# Substitutions in a nanobody against the Pcf11 CID domain

The target is the CID domain of human pre-mRNA cleavage complex 2 protein Pcf11: AREDACRDYQSSLEDLTFNSKPHINMLTILAEENLPFAKEIVSLIEAQTAKAPSSEKLPVMYLMDSIVKNVGREYLTAFTKNLVATFICVFEKVDENTRKSLFKLRSTWDEIFPLKKLYALDVRVNSLD

The starting nanobody, numbered sequentially along its chain: EVQLVESGGGLVQAGGSLRLSCAASGFTVSSYVMGWYRQAPGKQRVVVASILSSGSTNYPDSVKGRFTISRDNAKNTVYLQMNSLKPEDTAVYYCAKYADYGGDWRHWGQGTQVTVSS

Backbone model:
């Protein structure tokens, strides 16, 4: 059951190659249905941010955002753990227009993620920009 | 401004039925994932139904076959039909509008109390 759920999620996640509202929403609903496997699903999403081509990284970041805002709970805790590393990995490898989108996305997180994590993230981003 | 107003709650005997309504304003319900959640005293709010823009619906096993989410796009209203009610269904029921990615928080209504007597 766990292995099947993760395999199915990973397959659909790998097909998320652009900002598709229906696809991101479907993956968010699937994450909610698979809440007991939140740690595993978060690991899959984090791995996808690293391995996806630069042009396909932003949709995966938007998926993380959707899950945190619409599901929360164990997903918020799990995504928080590697938030800075994940964000910076993407930020370093994308073009200027995508960086603007990431700044806008970050601007929506003040009441979502712990302030200490957001401060660390902002310091790292400022040193790279 | 986004507003969600739930109605239709009340006291019902076990085995009975209720239909909840969620009147929405400030957005078009068919453009978003809409959901019904419930919260029993001392517990976390949990999803009991969702409907995607496509019209596809999802339910947890605890209510599958008994609860039906639907919408009337002309009235900009979402419904929850609850059949075969059990005392464990007693909770405050909330309508929710999911956030689009990169957008604001999801929005909640004020809730409507459903009490199922044995």
């Amino acid at each position: 059951a766990r292995e099947d759920a993760c395999r199915d999620y990973q397959s659909s996640l790998e097909d998320l190659t652009f900002n598709s509202k229906p696809h991101i929403n479907m993956l968010t609903i699937l994450a909610e249905e698979n809440l007991p496997f939140a740690k595993e699903i978060v690991s899959l999403i984090e791995a996808q941010t690293a391995k996806a081509p630069s042009s396909e990284k932003l949709p995966v970041m938007y998926l993380m955002d959707s899950i945190v805002k619409n599901v929360g709970r164990e997903y918020l805790t799990a995504f928080t753990k590697n938030l800075v590393a994940t964000f910076i990995c993407v930020f370093e490898k994308v073009d200027e227009n995508t960086r603007k989108s990431l700044f806008k996305l970050r601007s929506t997180w003040d009441e979502i993620f712990p302030l200490k994590k957001l401060y660390a993230l902002d310091v790292r981003v400022n040193s790279l920009d | 401004e986004v507003q969600l107003v739930e109605s239709g709650g009340g006291l019902v005997q076990a085995g009975g039925s209720l239909r909840l309504s969620c009147a929405a304003s400030g957005f078009t319900v068919s453009s978003y994932v809409m959901g019904w959640y419930r919260q029993a005293p001392g517990k976390q709010r949990v999803v009991v139904a969702s409907i995607l823009s496509s019209g596809s619906t999802n339910y947890p096993d605890s209510v599958k076959g008994r609860f039906t989410i639907s919408r009337d796009n002309a009235k900009n209203t979402v419904y929850l039909q609850m059949n075969s009610l059990k005392p464990e269904d007693t909770a405050v029921y909330y309508c929710a509008k999911y956030a689009d990615y990169g957008g604001d928080w999801r929005h909640w209504g004020q809730g409507t109390q459903v009490t199922v007597s044995s």

All structures and outcomes here come from computation, not from experiment.

1. How does the Y98N variant bind compared with the starting design, our first template? Result: It is predicted to bind more weakly. In the binder's CDR3, Tyr98 hydrogen-bonds to target Glu32 and rests against Asn70. The shorter asparagine bonds instead to the backbone of target Thr108, and the nanobody docks differently, so the loss may reach beyond one side chain.

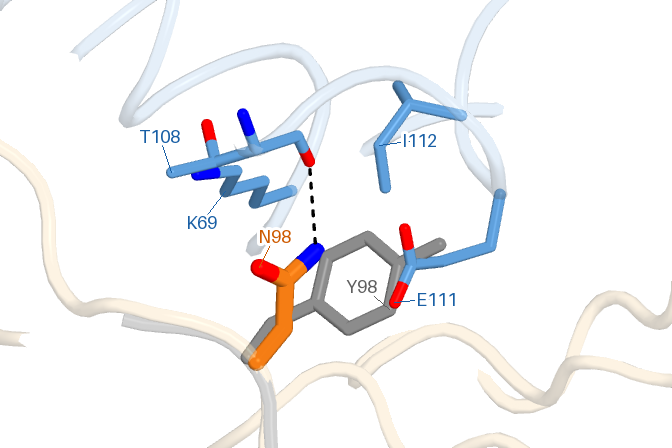
Y98N near target Lys69, Thr108, Glu111 and Ile112, with the old binder laid onto the new pose, the old side chain gray, the new one orange and target residues blue. Each close-up shows one of several predicted models, with close polar atoms joined by dashes; a bond that most other predictions lack is treated as absent in the text.

2. Is binding lost with A99Y? Result: Yes, predicted binding declines sharply. The backbone of CDR3 Ala99 hydrogen-bonds to target Asn70. With tyrosine, no reliable binding arrangement emerges, perhaps because a backbone held so close to the target leaves little room for a ring.

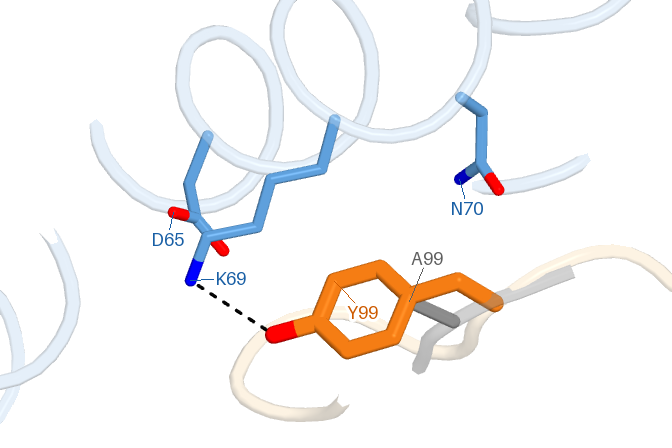
A99Y with target Asp65, Lys69 and Asn70.

3. Does S50I impair binding? Result: No, modelled binding is essentially intact, and the template stays. Ser50 in CDR2 only grazes target Ile29, while isoleucine makes a hydrophobic contact with it. Changes elsewhere may cancel out: among them, binder Asn58 gains a hydrogen bond to target Glu33, while binder Gln44 loses one to target Arg73.

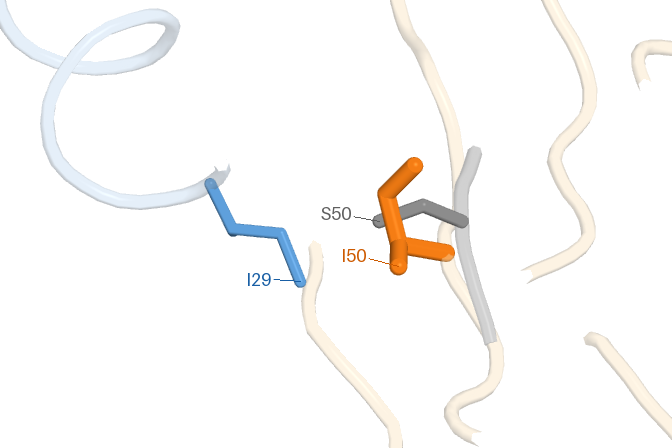
S50I beside target Ile29.

4. What does A99L do to affinity? Result: It lowers predicted affinity greatly. The binder's Ala99 held target Asn70 through its backbone, whereas the leucine variant cannot be placed with confidence. Since tyrosine behaves alike, bulk is a likelier problem than aromatic character.

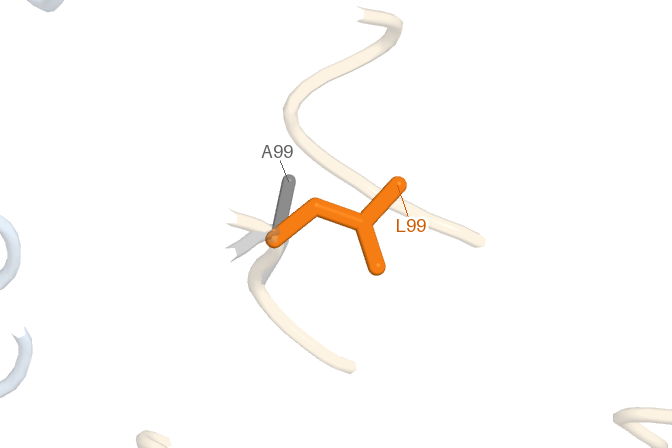
A99L with the old binder laid onto the new pose and no target residue near enough to draw.

5. How does the G102Q variant compare with the template? Result: It is expected to bind far more weakly. The backbone of CDR3 Gly102 hydrogen-bonds to target Asp65, and glutamine leaves the complex without a convincing fit. The loop may need glycine's small size or its freedom to bend.

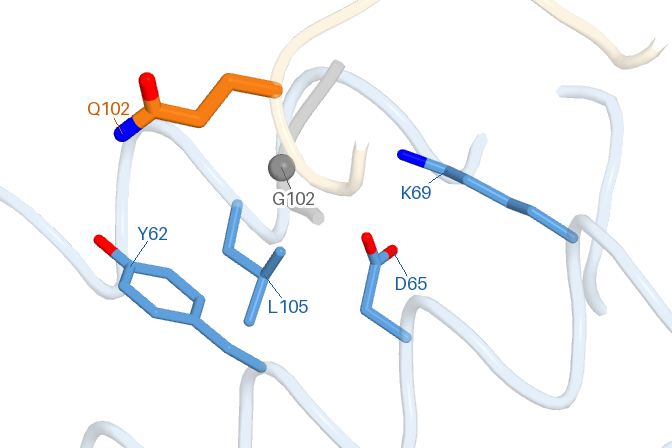
G102Q among target Tyr62, Asp65, Lys69 and Leu105.

6. Is binding lost with S50W? Result: No, the predicted gain is large, and this variant becomes the template. Where the binder's serine hardly reached target Ile29, tryptophan lies across Ile29, Glu32 and Glu33 and hydrogen-bonds to Glu32. A broad ring bearing an NH donor seems well suited to this partly greasy, partly acidic helix. Binder Asn58 also gains a hydrogen bond to target Glu33, and binder Tyr98 now meets target Thr28.

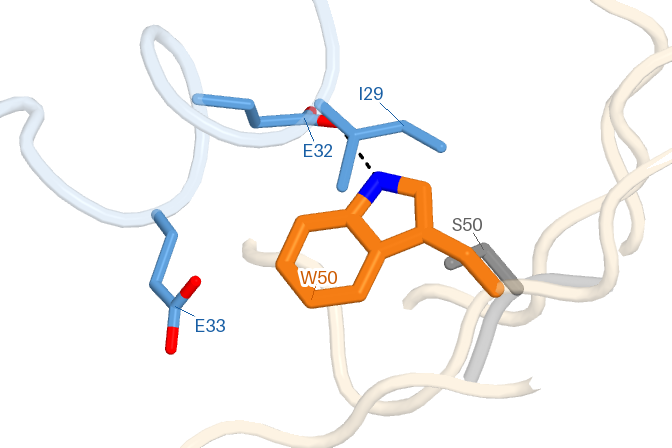
S50W with target Ile29, Glu32 and Glu33.

7. Does R106Y impair binding? Result: Yes, computed binding is badly impaired. In the template, CDR3 Arg106 forms a salt bridge with target Glu32, leans on Asn70 and hydrogen-bonds to its backbone. Tyrosine trades all this for contact with target Lys69, which loses its hydrogen bond to binder Gly103. A neutral ring probably cannot replace arginine's charge and hydrogen bonding here.

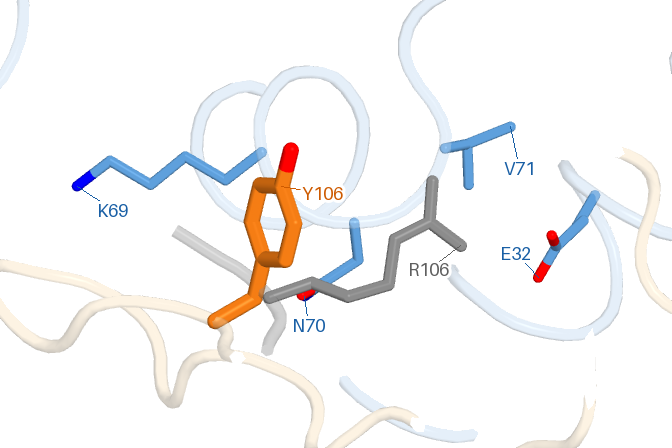
R106Y with target Glu32, Lys69, Asn70 and Val71.

8. What does N58H do to affinity? Result: It raises predicted affinity slightly, and the substitution joins S50W in the template. Asn58 in CDR2 hydrogen-bonded to target Glu33, yet histidine makes no consistent target contact in this variant. The contacts do not explain the small gain.

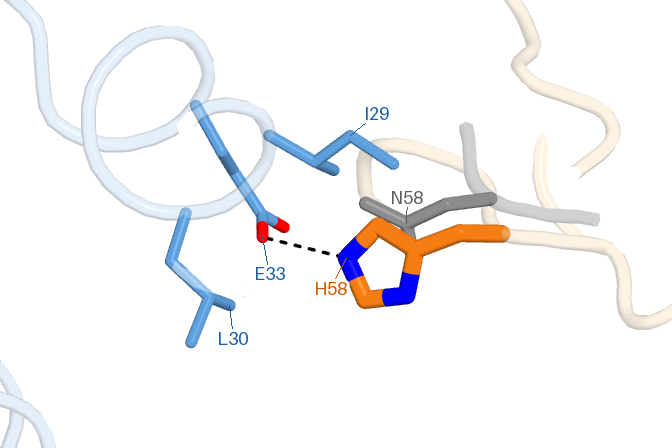
N58H near target Ile29, Leu30 and Glu33.

9. How does the D104E variant bind relative to the template? Result: It is predicted to bind about as well, and is not kept. Either acid at this CDR3 position only brushes target Lys69, so the extra length appears to offer little.

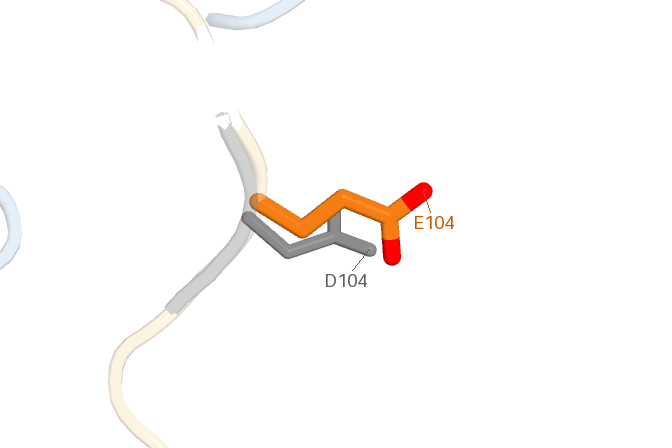
D104E, with no target residue close enough to show.

10. Is binding lost with W105R? Result: No, modelled binding improves, and the template takes on this substitution too. Trp105 in CDR3 sat against target Ile112. Arginine preserves that contact and adds a hydrogen bond to the backbone of target Glu111. Its hydrocarbon stem can plausibly do the packing while its polar tip reaches the carbonyl.

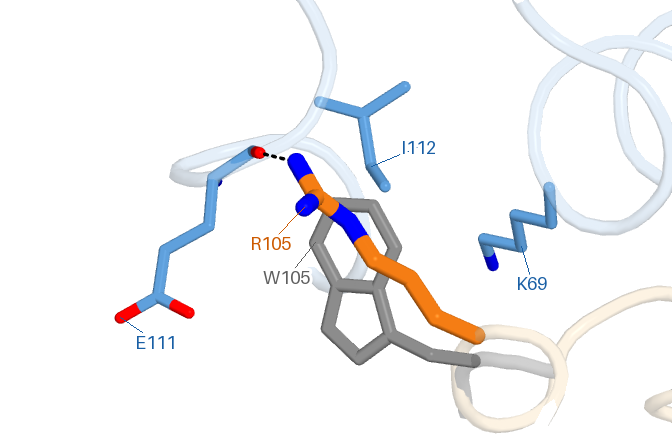
W105R with target Lys69, Glu111 and Ile112.

11. Does W50S impair binding? Result: Yes, predicted binding is weaker. Restoring the binder's serine removes the ring's contacts with target Glu32 and Glu33 and leaves Ile29 scarcely touched. Framework Tyr37 also loses its hold on target Glu32, suggesting that the tryptophan helps seat its neighbors.

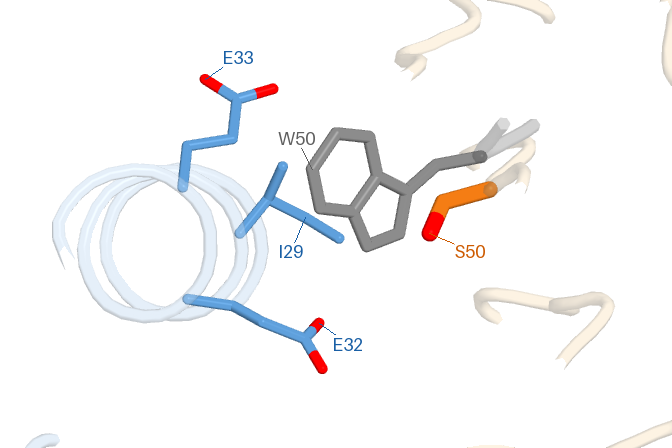
W50S with target Ile29, Glu32 and Glu33.

12. What does V33M do to affinity? Result: Computed affinity hardly changes, so the template keeps valine. Both side chains at this CDR1 position contact target Asn25 and Ile29. Binder Arg105 gains a salt bridge to target Glu111, but binder Leu52 and Tyr98 slip off target Ile29, which may offset it.

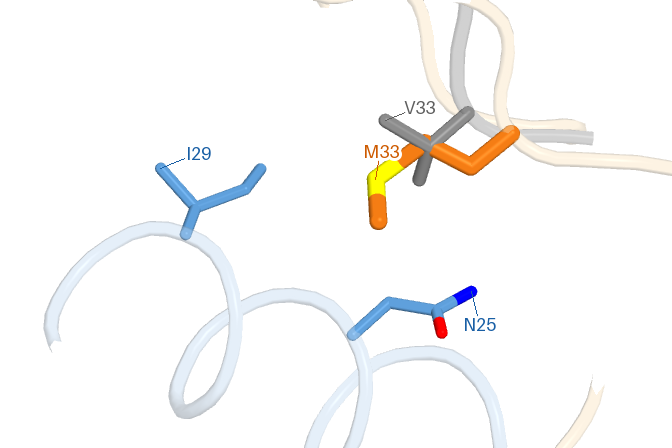
V33M beside target Asn25 and Ile29.

13. How does the G103E variant compare with the template? Result: It is expected to bind much the same, and is not carried forward. This CDR3 position hydrogen-bonds to target Lys69 through its backbone, which glutamate also does. Some contacts disappear elsewhere, including the salt bridge from binder Arg106 to target Glu32, so that bridge alone is unlikely to explain the cost of R106Y.

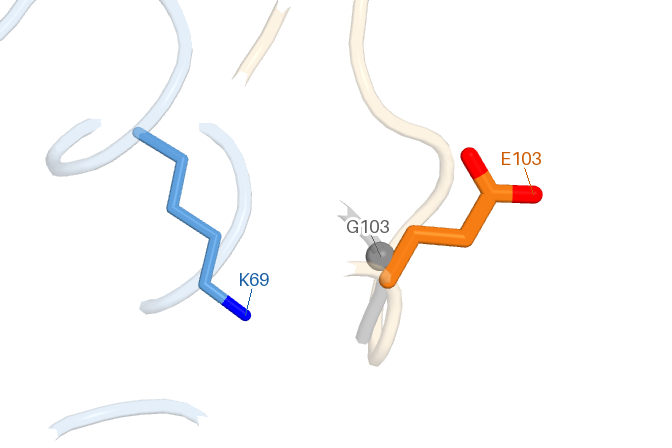
G103E beside target Lys69.

14. Is binding lost with W50F? Result: Yes, predicted binding declines. Phenylalanine still covers target Ile29 and Glu32, but lacks tryptophan's hydrogen bond to Glu32 and its reach to Glu33. Binder Ser31, Gln44 and Val47 each lose a contact too. Aromatic character alone seems insufficient, though this variant cannot separate ring size from hydrogen bonding.

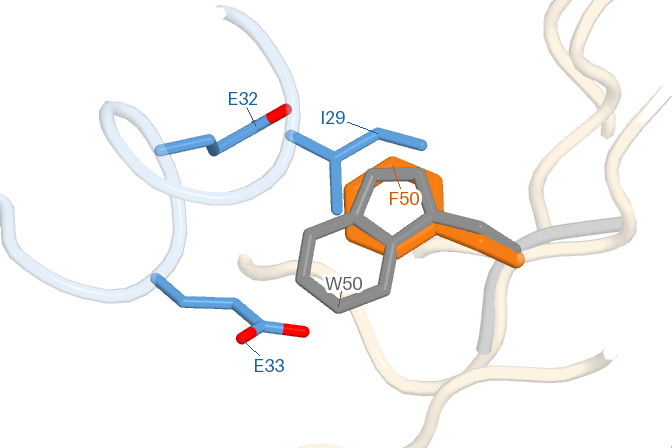
W50F with target Ile29, Glu32 and Glu33.

15. Does Y98L impair binding? Result: No, modelled binding is about level, and the template retains tyrosine. Leucine stays against target Asn70 but gives up Thr28, Ile29 and the hydrogen bond to Glu32. Binder Arg105 meanwhile gains a salt bridge to target Glu111. Taken with Y98N, made on an earlier template, this suggests that nonpolar bulk matters more here than the hydroxyl.

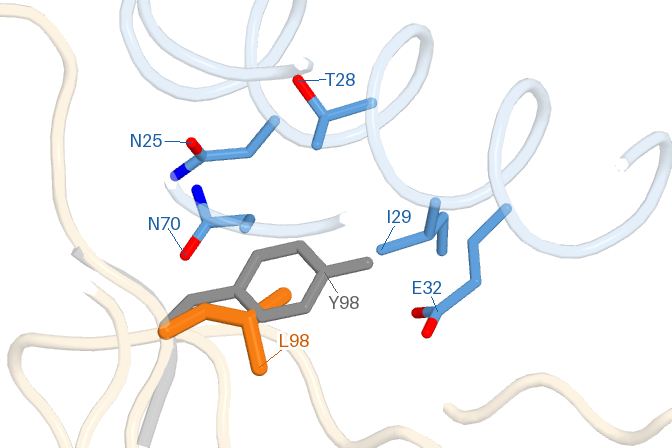
Y98L among target Asn25, Thr28, Ile29, Glu32 and Asn70.

The best design overall carries S50W, N58H and W105R. Its interface is modelled with confidence, and it is predicted to bind far better than the starting nanobody.

Its sequence: EVQLVESGGGLVQAGGSLRLSCAASGFTVSSYVMGWYRQAPGKQRVVVAWILSSGSTHYPDSVKGRFTISRDNAKNTVYLQMNSLKPEDTAVYYCAKYADYGGDRRHWGQGTQVTVSS

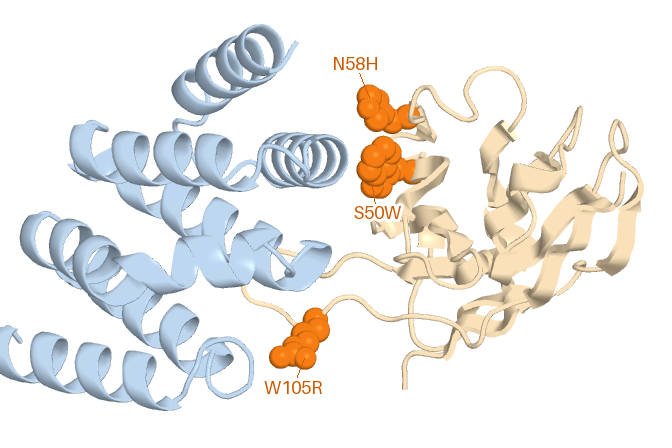
The whole final complex, with the target pale blue, the binder pale orange and the side chains from S50W, N58H and W105R as orange spheres.

So what does Pcf11 want from a binder? The predictions favor broad coverage of the target helix bearing Ile29, Glu32 and Glu33, with hydrogen-bond donors for its acids. Tryptophan at binder position 50 supplies both, where serine, isoleucine and phenylalanine do less. The binder's His58 adds a little; it reaches target Ile29 and Glu33 in the final model, though it did not do so consistently when introduced.

In CDR3, the predictions favor arginine at 105 and 106, each combining packing with a hydrogen bond to the target backbone, at Glu111 and Asn70 respectively. Binder position 98 accepts tyrosine or leucine against target Asn70. The binder's Ala99 and Gly102 are best left small, with their backbones bonded to target Asn70 and Asp65. Binder Asp100 and Tyr101 engage the patch around target Lys21, but no variant tests them.

The changes to avoid in the binder, by these predictions, are added bulk at 99 or 102, asparagine at 98, tyrosine at 106 and a smaller side chain at 50. Methionine at 33 and glutamate at 103 or 104 are tolerated, with no clear predicted gain.